A glutamate stands out on the binding face of prefoldin subunit beta, a charged residue amid methionines, leucines and glutamines.

The target sequence is: MSAGQMPPWLQEQLMKMQQSQQNLQSIMTQKQHLEMEKVETEKALEELKKAADDDNVYKHAGSILIKSTKKELIDELEERKEMAKTRATVLEKQELRIKESLKEQEAKITEMMRGPSAGTQSPKPSSGSTQIPKPQPDDNPRK

The starting design, a 72-residue minibinder, is: SLRSLASILRAVFAQLSRGGDDEERRMANELEEEYERLVRRARNPEEENRAYRILLRRLQYLFQRFFRRRRR

Computed backbone of the complex, before any changes:
């Protein structure tokens, strides 16, 4: 949807930047939940290592508890720990991509606000009156 | 990052010195003051992200006013 008051390309850049910031917030929330899961898994592993091999141990299955063995739970928790590490790597990569996109868009807006600040720069006046190479991009204008 | 917005803010201020009205200058000054407060305050990535969103929203309002007054 265009903003009737601003150039469409600028409106698009601002919308993308706002969406990217919302995506970063979502990534932060996911990282926080993942960190909580990692802490809980490590705590469970620590307690399981104190138990005897034949102790009664249980795991949650939704709203119920199911009997298991120390060995099976350790294996499951170690796998969960490794999967959490993989998910953290994915989130870090996503965060970096979004931050790079934001930097590019910031640079575009900065260049736009500075570009035709004017001047009396003789080699390439962007729009002119009398004698201009070309007011537009034909002549490699700076912006 | 928050500091990367400084380039946009400086460019906006330069444009307003060429032809902004008093309200645009007031908005830009308040935005710059808030930028400096937020840069000093933010101590972690979550606070930086929140500050970035606040500043971006205020910058968007300034752009909307800036171009509205220049459309004829």
């Amino acid at each position: 949807m265009s903003a009737g008051q601003m150039p469409p390309w600028l409106q698009e850049q601002l919308m993308k930047m706002q969406q990217s910031q919302q995506n970063l917030q979502s990534i932060m929330t996911q990282k926080q939940h993942l960190e909580m899961e990692k802490v809980e898994t490590e705590k469970a592993l620590e307690e399981l290592k104190k138990a005897a091999d034949d102790d009664n141990v249980y795991k949650h299955a939704g709203s119920i508890l199911i009997k298991s063995t120390k060995k099976e739970l350790i294996d499951e928790l170690e796998e969960r720990k490794e999967m959490a590490k993989t998910r953290a790597t994915v989130l870090e990569k996503q965060e970096l991509r979004i931050k790079e996109s934001l930097k590019e868009q910031e640079a575009k807006i900065t260049e736009m606000m500075r570009g035709p600040s004017a001047g009396t720069q003789s080699p390439k006046p962007s729009s002119g009156s009398t004698q201009i190479p070309k007011p537009q991009p034909d002549d490699n204008p700076r912006k | 990052s928050l500091r990367s917005l400084a380039s946009i803010l400086r460019a906006v201020f330069a444009q307003l010195s060429r032809g902004g009205d008093d309200e645009e200058r007031r908005m830009a000054n308040e935005l710059e003051e808030e930028y400096e407060r937020l840069v000093r305050r933010a101590r972690n990535p979550e606070e930086e992200n929140r500050a970035y969103r606040i500043l971006l929203r205020r910058l968007q309002y300034l752009f909307q006013r800036f171009f509205r007054r220049r459309r004829r």

That glutamate, target E106, hydrogen-bonds to binder S4 on helix 1 and Y52 on helix 3. Helix 3 runs from the target's Q21 and Q25 to a hydrophobic patch formed by its M6, L10, L14, I109 and M113. All structures and binding outcomes here are computed, not measured. Edits are always to the binder, and each mutant is compared with the working design, the best so far.

S7N+V12L+N49E+R71W greatly reduces predicted binding. Beforehand, binder N49 hydrogen-bonds to target Q25 and binder R71 to the backbone of target G4, while S7 and V12 lie by target T110 and M113. The mutant has no reliable placement. Disrupted hydrogen bonds are a possible cause, but no single edit can be blamed.

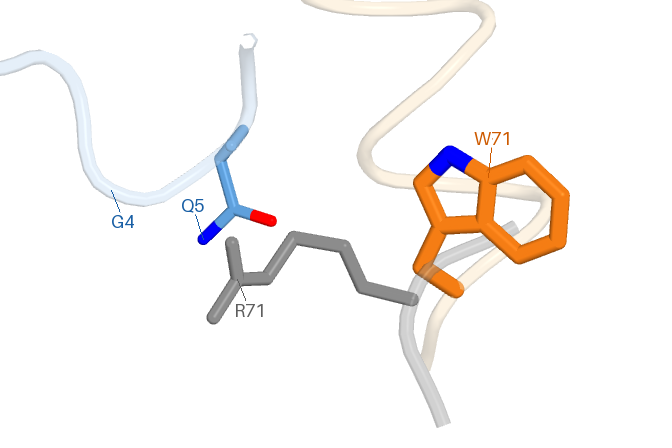
R71W is overlaid on the earlier pose beside target G4 and Q5, with the old side chain gray, the new one orange and target residues blue. The close-ups each come from a single predicted structure, whose polar contacts are dashed; some don't hold up in repeat predictions, and the text doesn't count them.

With F63L, predicted binding is essentially unchanged, and F63 stays. This helix 3 phenylalanine nestles against target M6, L10, L14, I109 and M113, whereas leucine only grazes the patch. A smaller hydrophobic side chain appears tolerable despite the looser fit.

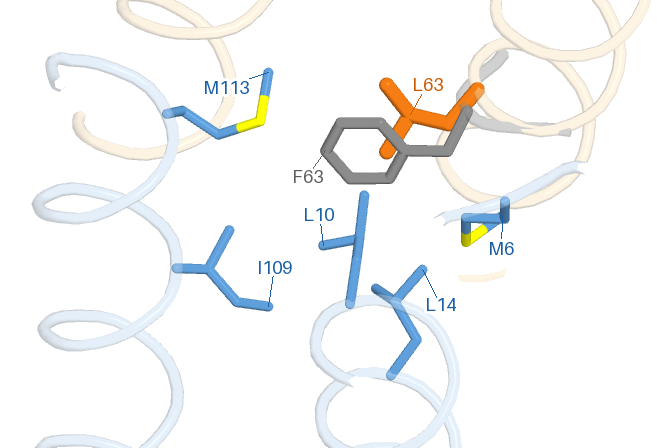
F63L is shown among target M6, L10, L14, I109 and M113.

R53Q gives a better predicted binder and becomes the working design. On helix 3, arginine lies against target Q21 and hydrogen-bonds to Q25; glutamine instead rests on target Q18 and bonds to its backbone. The shorter, neutral amide may suit this glutamine-rich stretch better. Elsewhere, binder F67 gains contact with target M112, while binder Q60 loses its bond to target Q18.

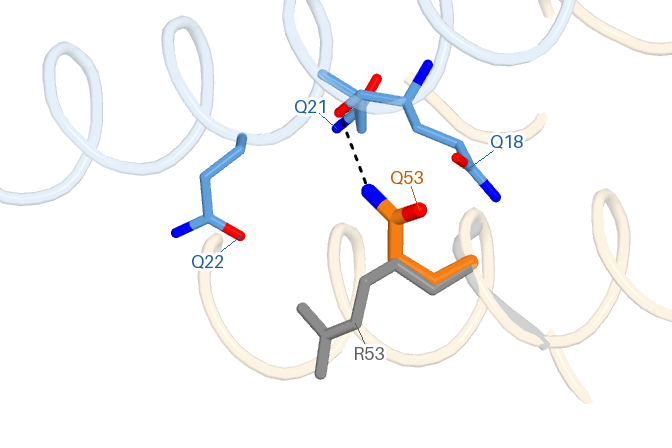
R53Q appears with target Q18, Q21 and Q22, the old binder overlaid on the new pose.

L5V+S7T+R57S+F63W is a far poorer predicted binder, with no dependable pose. In the working design, L5 brushes the target, S7 bonds to target T110 and R57 has no lasting contact. Tryptophan may be too bulky for the patch that F63 occupies, though its effect is not isolated.

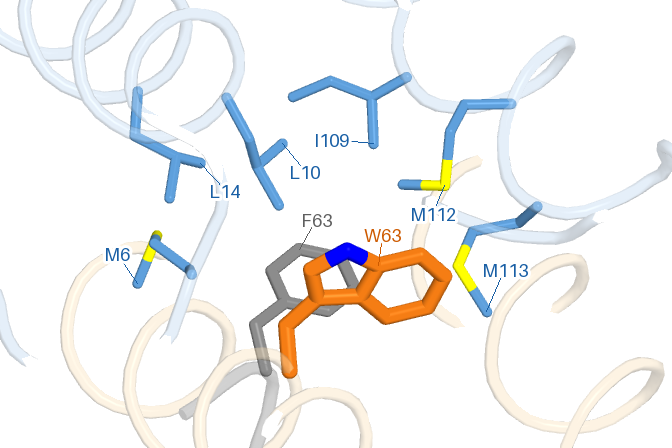
F63W is overlaid on the earlier pose among target M6, L10, L14 and M113.

Predicted binding falls sharply with S1L+L56A+F63W+F67M, and the binder's placement is uncertain. S1 is peripheral, but L56 covers target M17 and Q18, and F63 and F67 share target M6 and L10. Reshaping these hydrophobic helix 3 side chains together plausibly spoils their fit.

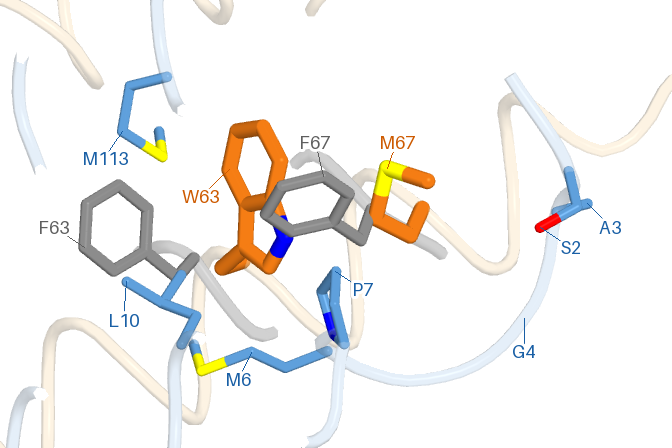
F63W+F67M is shown near target M6, P7, L10 and M113.

F67Y strongly reduces predicted binding. Near the end of helix 3, tyrosine keeps phenylalanine's contacts with target M6 and P7 but loses those with L10, M112 and G119. Binder R71 also loses a hydrogen bond to target Q5. The added hydroxyl probably sits badly in these nonpolar surroundings.

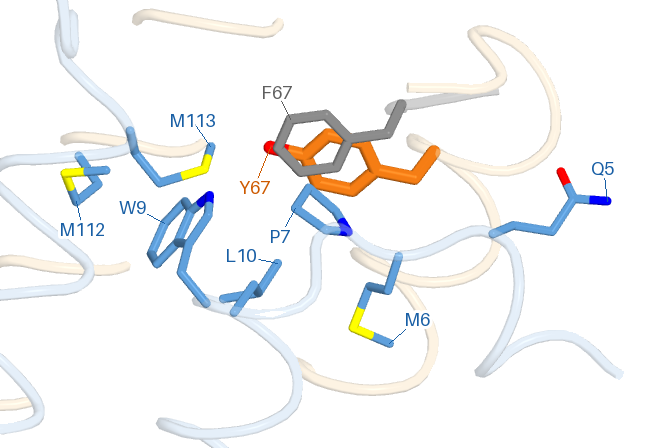
F67Y appears beside target M6, P7, L10 and M112.

S4T makes a much poorer predicted binder, one that cannot be placed reliably. In the working design, this helix 1 serine only skims target E106, so the contacts do not explain the loss. Threonine's branched side chain might crowd the site or weaken the helix.

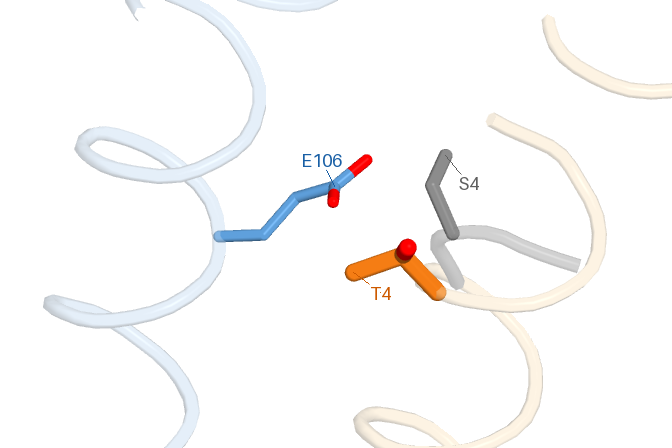
S4T is overlaid on the earlier pose beside target E106.

I8L+Q15R+Q64E+R70L improves predicted binding, and all four edits join R53Q in the working design. Binder L8 still lies against target E106 and I109, without the former backbone hydrogen bond to T110. R15 stays on target M113, E64 stays on target M6, and position 70 still has no stable partner. New contacts arise elsewhere: binder L5, N49 and Y52 meet target E106, Q21 and L102, respectively. Better overall seating may explain the gain, which cannot be assigned to one edit.

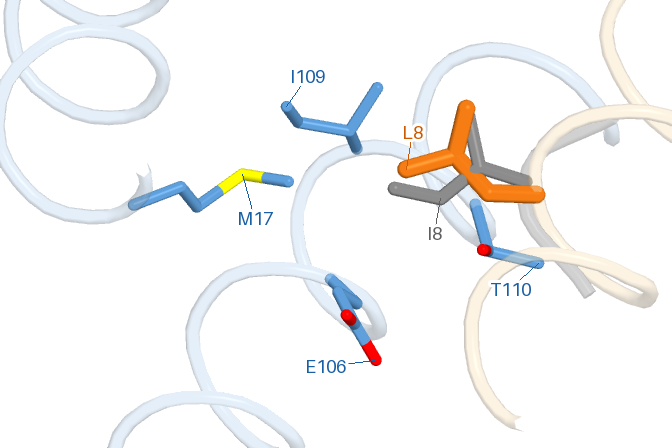
I8L is shown with target M17, E106, I109 and T110.

With S7D+A11G+P45E+E48K, predicted binding is greatly reduced and no clear pose emerges. Binder S7 and E48 are marginal contacts beforehand, but A11 meets target T110 and P45 rests on target Q25, M28 and Q32. Glycine may loosen helix 1, and glutamate may replace proline's compact ring poorly.

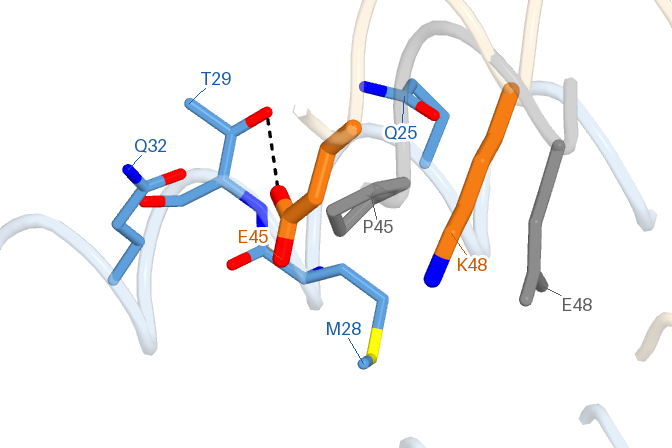
P45E+E48K appears near target Q25, M28, T29 and Q32.

L8M+N49V+L56F+L70N is a poorer predicted binder. Binder M8 adds contact with target M17, F56 adds target L14 and Q21, and N70 remains unengaged. V49, unable to hydrogen-bond through its side chain, leaves target Q21, Q22 and Q25 for L24. The binder shifts, and Q53 loses its bond to target Q18. The added packing seemingly fails to repay the lost polar contacts.

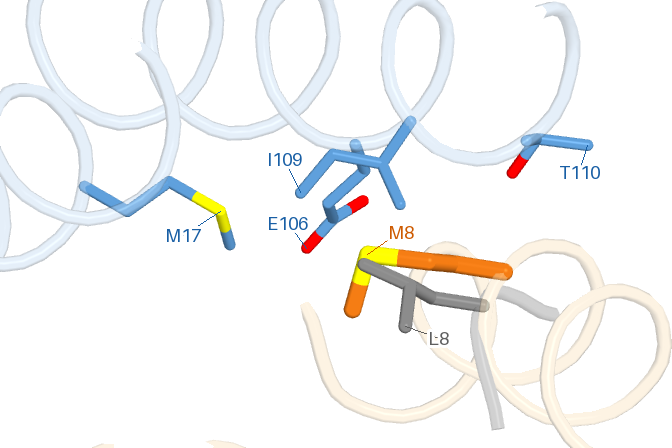
L8M is shown beside target M17, E106, I109 and T110.

N49H alone reduces predicted binding severely. On helix 3, histidine trades asparagine's hydrogen bond to target Q25 for one to Q21 and leans on target L24 and M28. Again the binder moves, P45 leaves target Q25 and Q32, and Q53 loses its bond. Since valine accompanies similar changes, a small amide here probably helps keep the helices aligned.

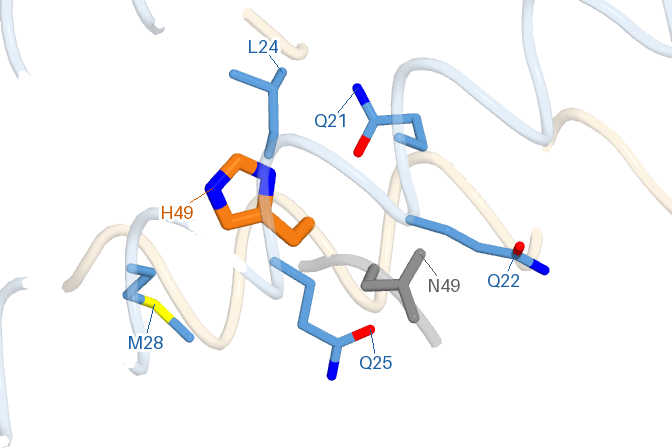
N49H appears among target Q21, Q22, L24, Q25 and M28.

V12A+Q60L+F63L+L70F yields a far poorer predicted binder with no trustworthy placement. Beforehand, V12 contacts target M113 and Q60 contacts target L14, both also partners of binder F63, while L70 has none. F63L is tolerated alone in the starting design, so the other edits, or their combination with it, are the likelier cause.

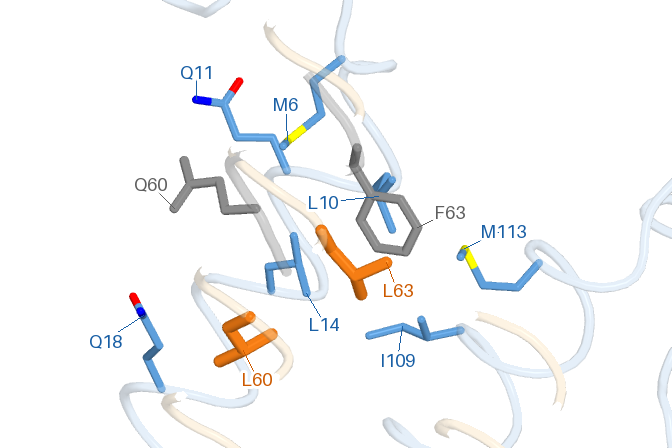
F63L+Q60L is shown with target L10, L14, Q18 and M113.

Predicted binding is reduced by E46I. Early in helix 3, glutamate lies against target Q25, whereas isoleucine meets target M28. Neighbouring binder P45 loses target Q25 and Q32, suggesting that the hydrophobic replacement draws this end away from its polar partners.

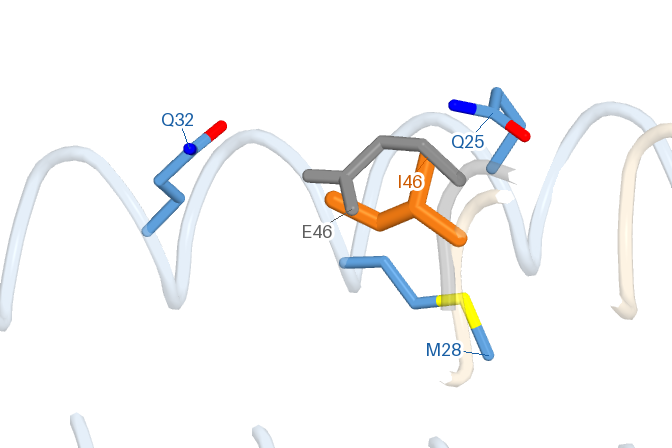
E46I appears with target Q25, M28 and Q32, the old binder overlaid on the new pose.

L8R+R18Q+Q60L+E64Q sharply reduces predicted binding and leaves the pose unresolved. In the working design, R18 grazes target M113, and Q60 and E64 contact target L14 and M6. Arginine at binder position 8 could in principle pair with target E106, but would also bring charge against target I109. That mismatch is one possible cause among the four edits.

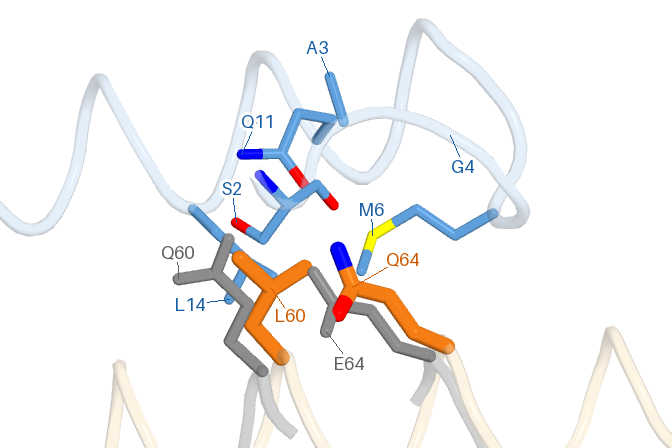
Q60L+E64Q is overlaid on the earlier pose near target M6, Q11 and L14.

S1T+Q60N+E64F+R68Y is a much poorer predicted binder, also lacking a reliable pose. S1 scarcely meets the target beforehand, while Q60, E64 and R68 line up against target L14, M6 and Q5. Asparagine may fall short, and the new aromatic rings may crowd the target's N-terminal loop.

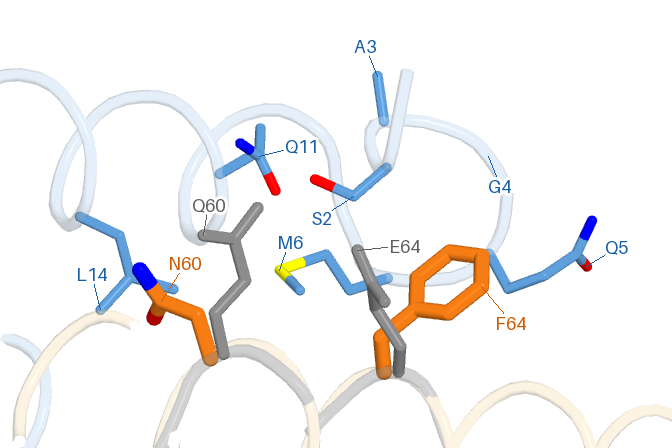
Q60N+E64F is overlaid on the earlier pose near target Q5, M6, Q11 and L14.

R18Y leaves predicted binding greatly reduced. The helix 1 arginine only brushes target M113, and tyrosine finds no lasting partner. Binder L8 and A11 lose contact with target E106 and T110, and R71 loses its bond to target Q5. The local contacts do not explain these distant losses.

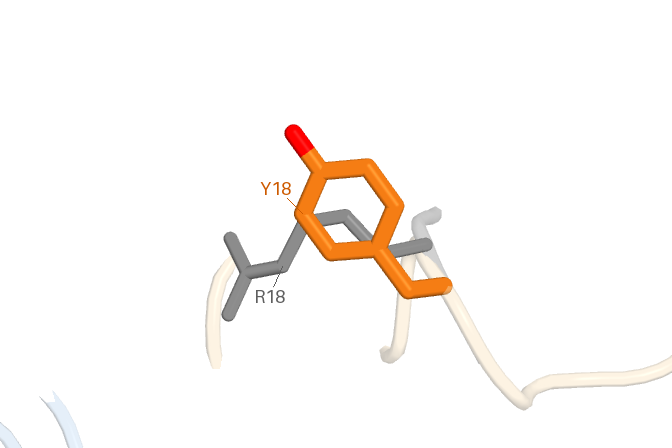
R18Y is shown with the old binder overlaid on the new pose and no target residue near enough to draw.

The best design overall is I8L+Q15R+R53Q+Q64E+R70L, a far better predicted binder than the start, with a confidently modelled interface.

Its sequence is: SLRSLASLLRAVFARLSRGGDDEERRMANELEEEYERLVRRARNPEEENRAYQILLRRLQYLFERFFRRLRR

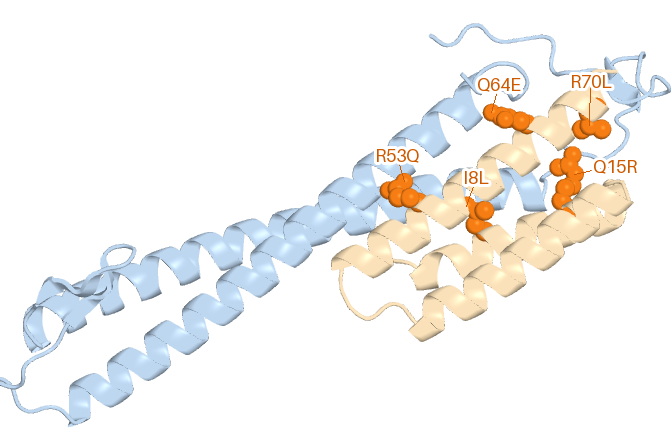
The whole final complex shows the target in pale blue, the binder in pale orange and side chains that differ from the start as orange spheres.

The predictions favor a binder that meets the target's glutamines with amides and its nonpolar patch with hydrophobic side chains. On helix 3, that means N49 bonding to target Q25 and Q53 to the backbone of target Q18, with P45 and E46 seated alongside and L56 over target M17. Binder F63 and F67 cover the patch around target M6 and L10; leucine can be tolerated at 63, but tyrosine at 67 is strongly disfavored. Target E106 takes hydrogen bonds from the hydroxyls of binder S4 and Y52, while binder L8, A11, V12 and R15 follow the target helix from E106 to M113.

The predictions also argue against threonine at binder position 4, tyrosine at 18, isoleucine at 46 and histidine at 49, so even lightly engaged positions deserve care. Tryptophan at 63 and replacements for Q60 are suspect too, although they appear only alongside other edits.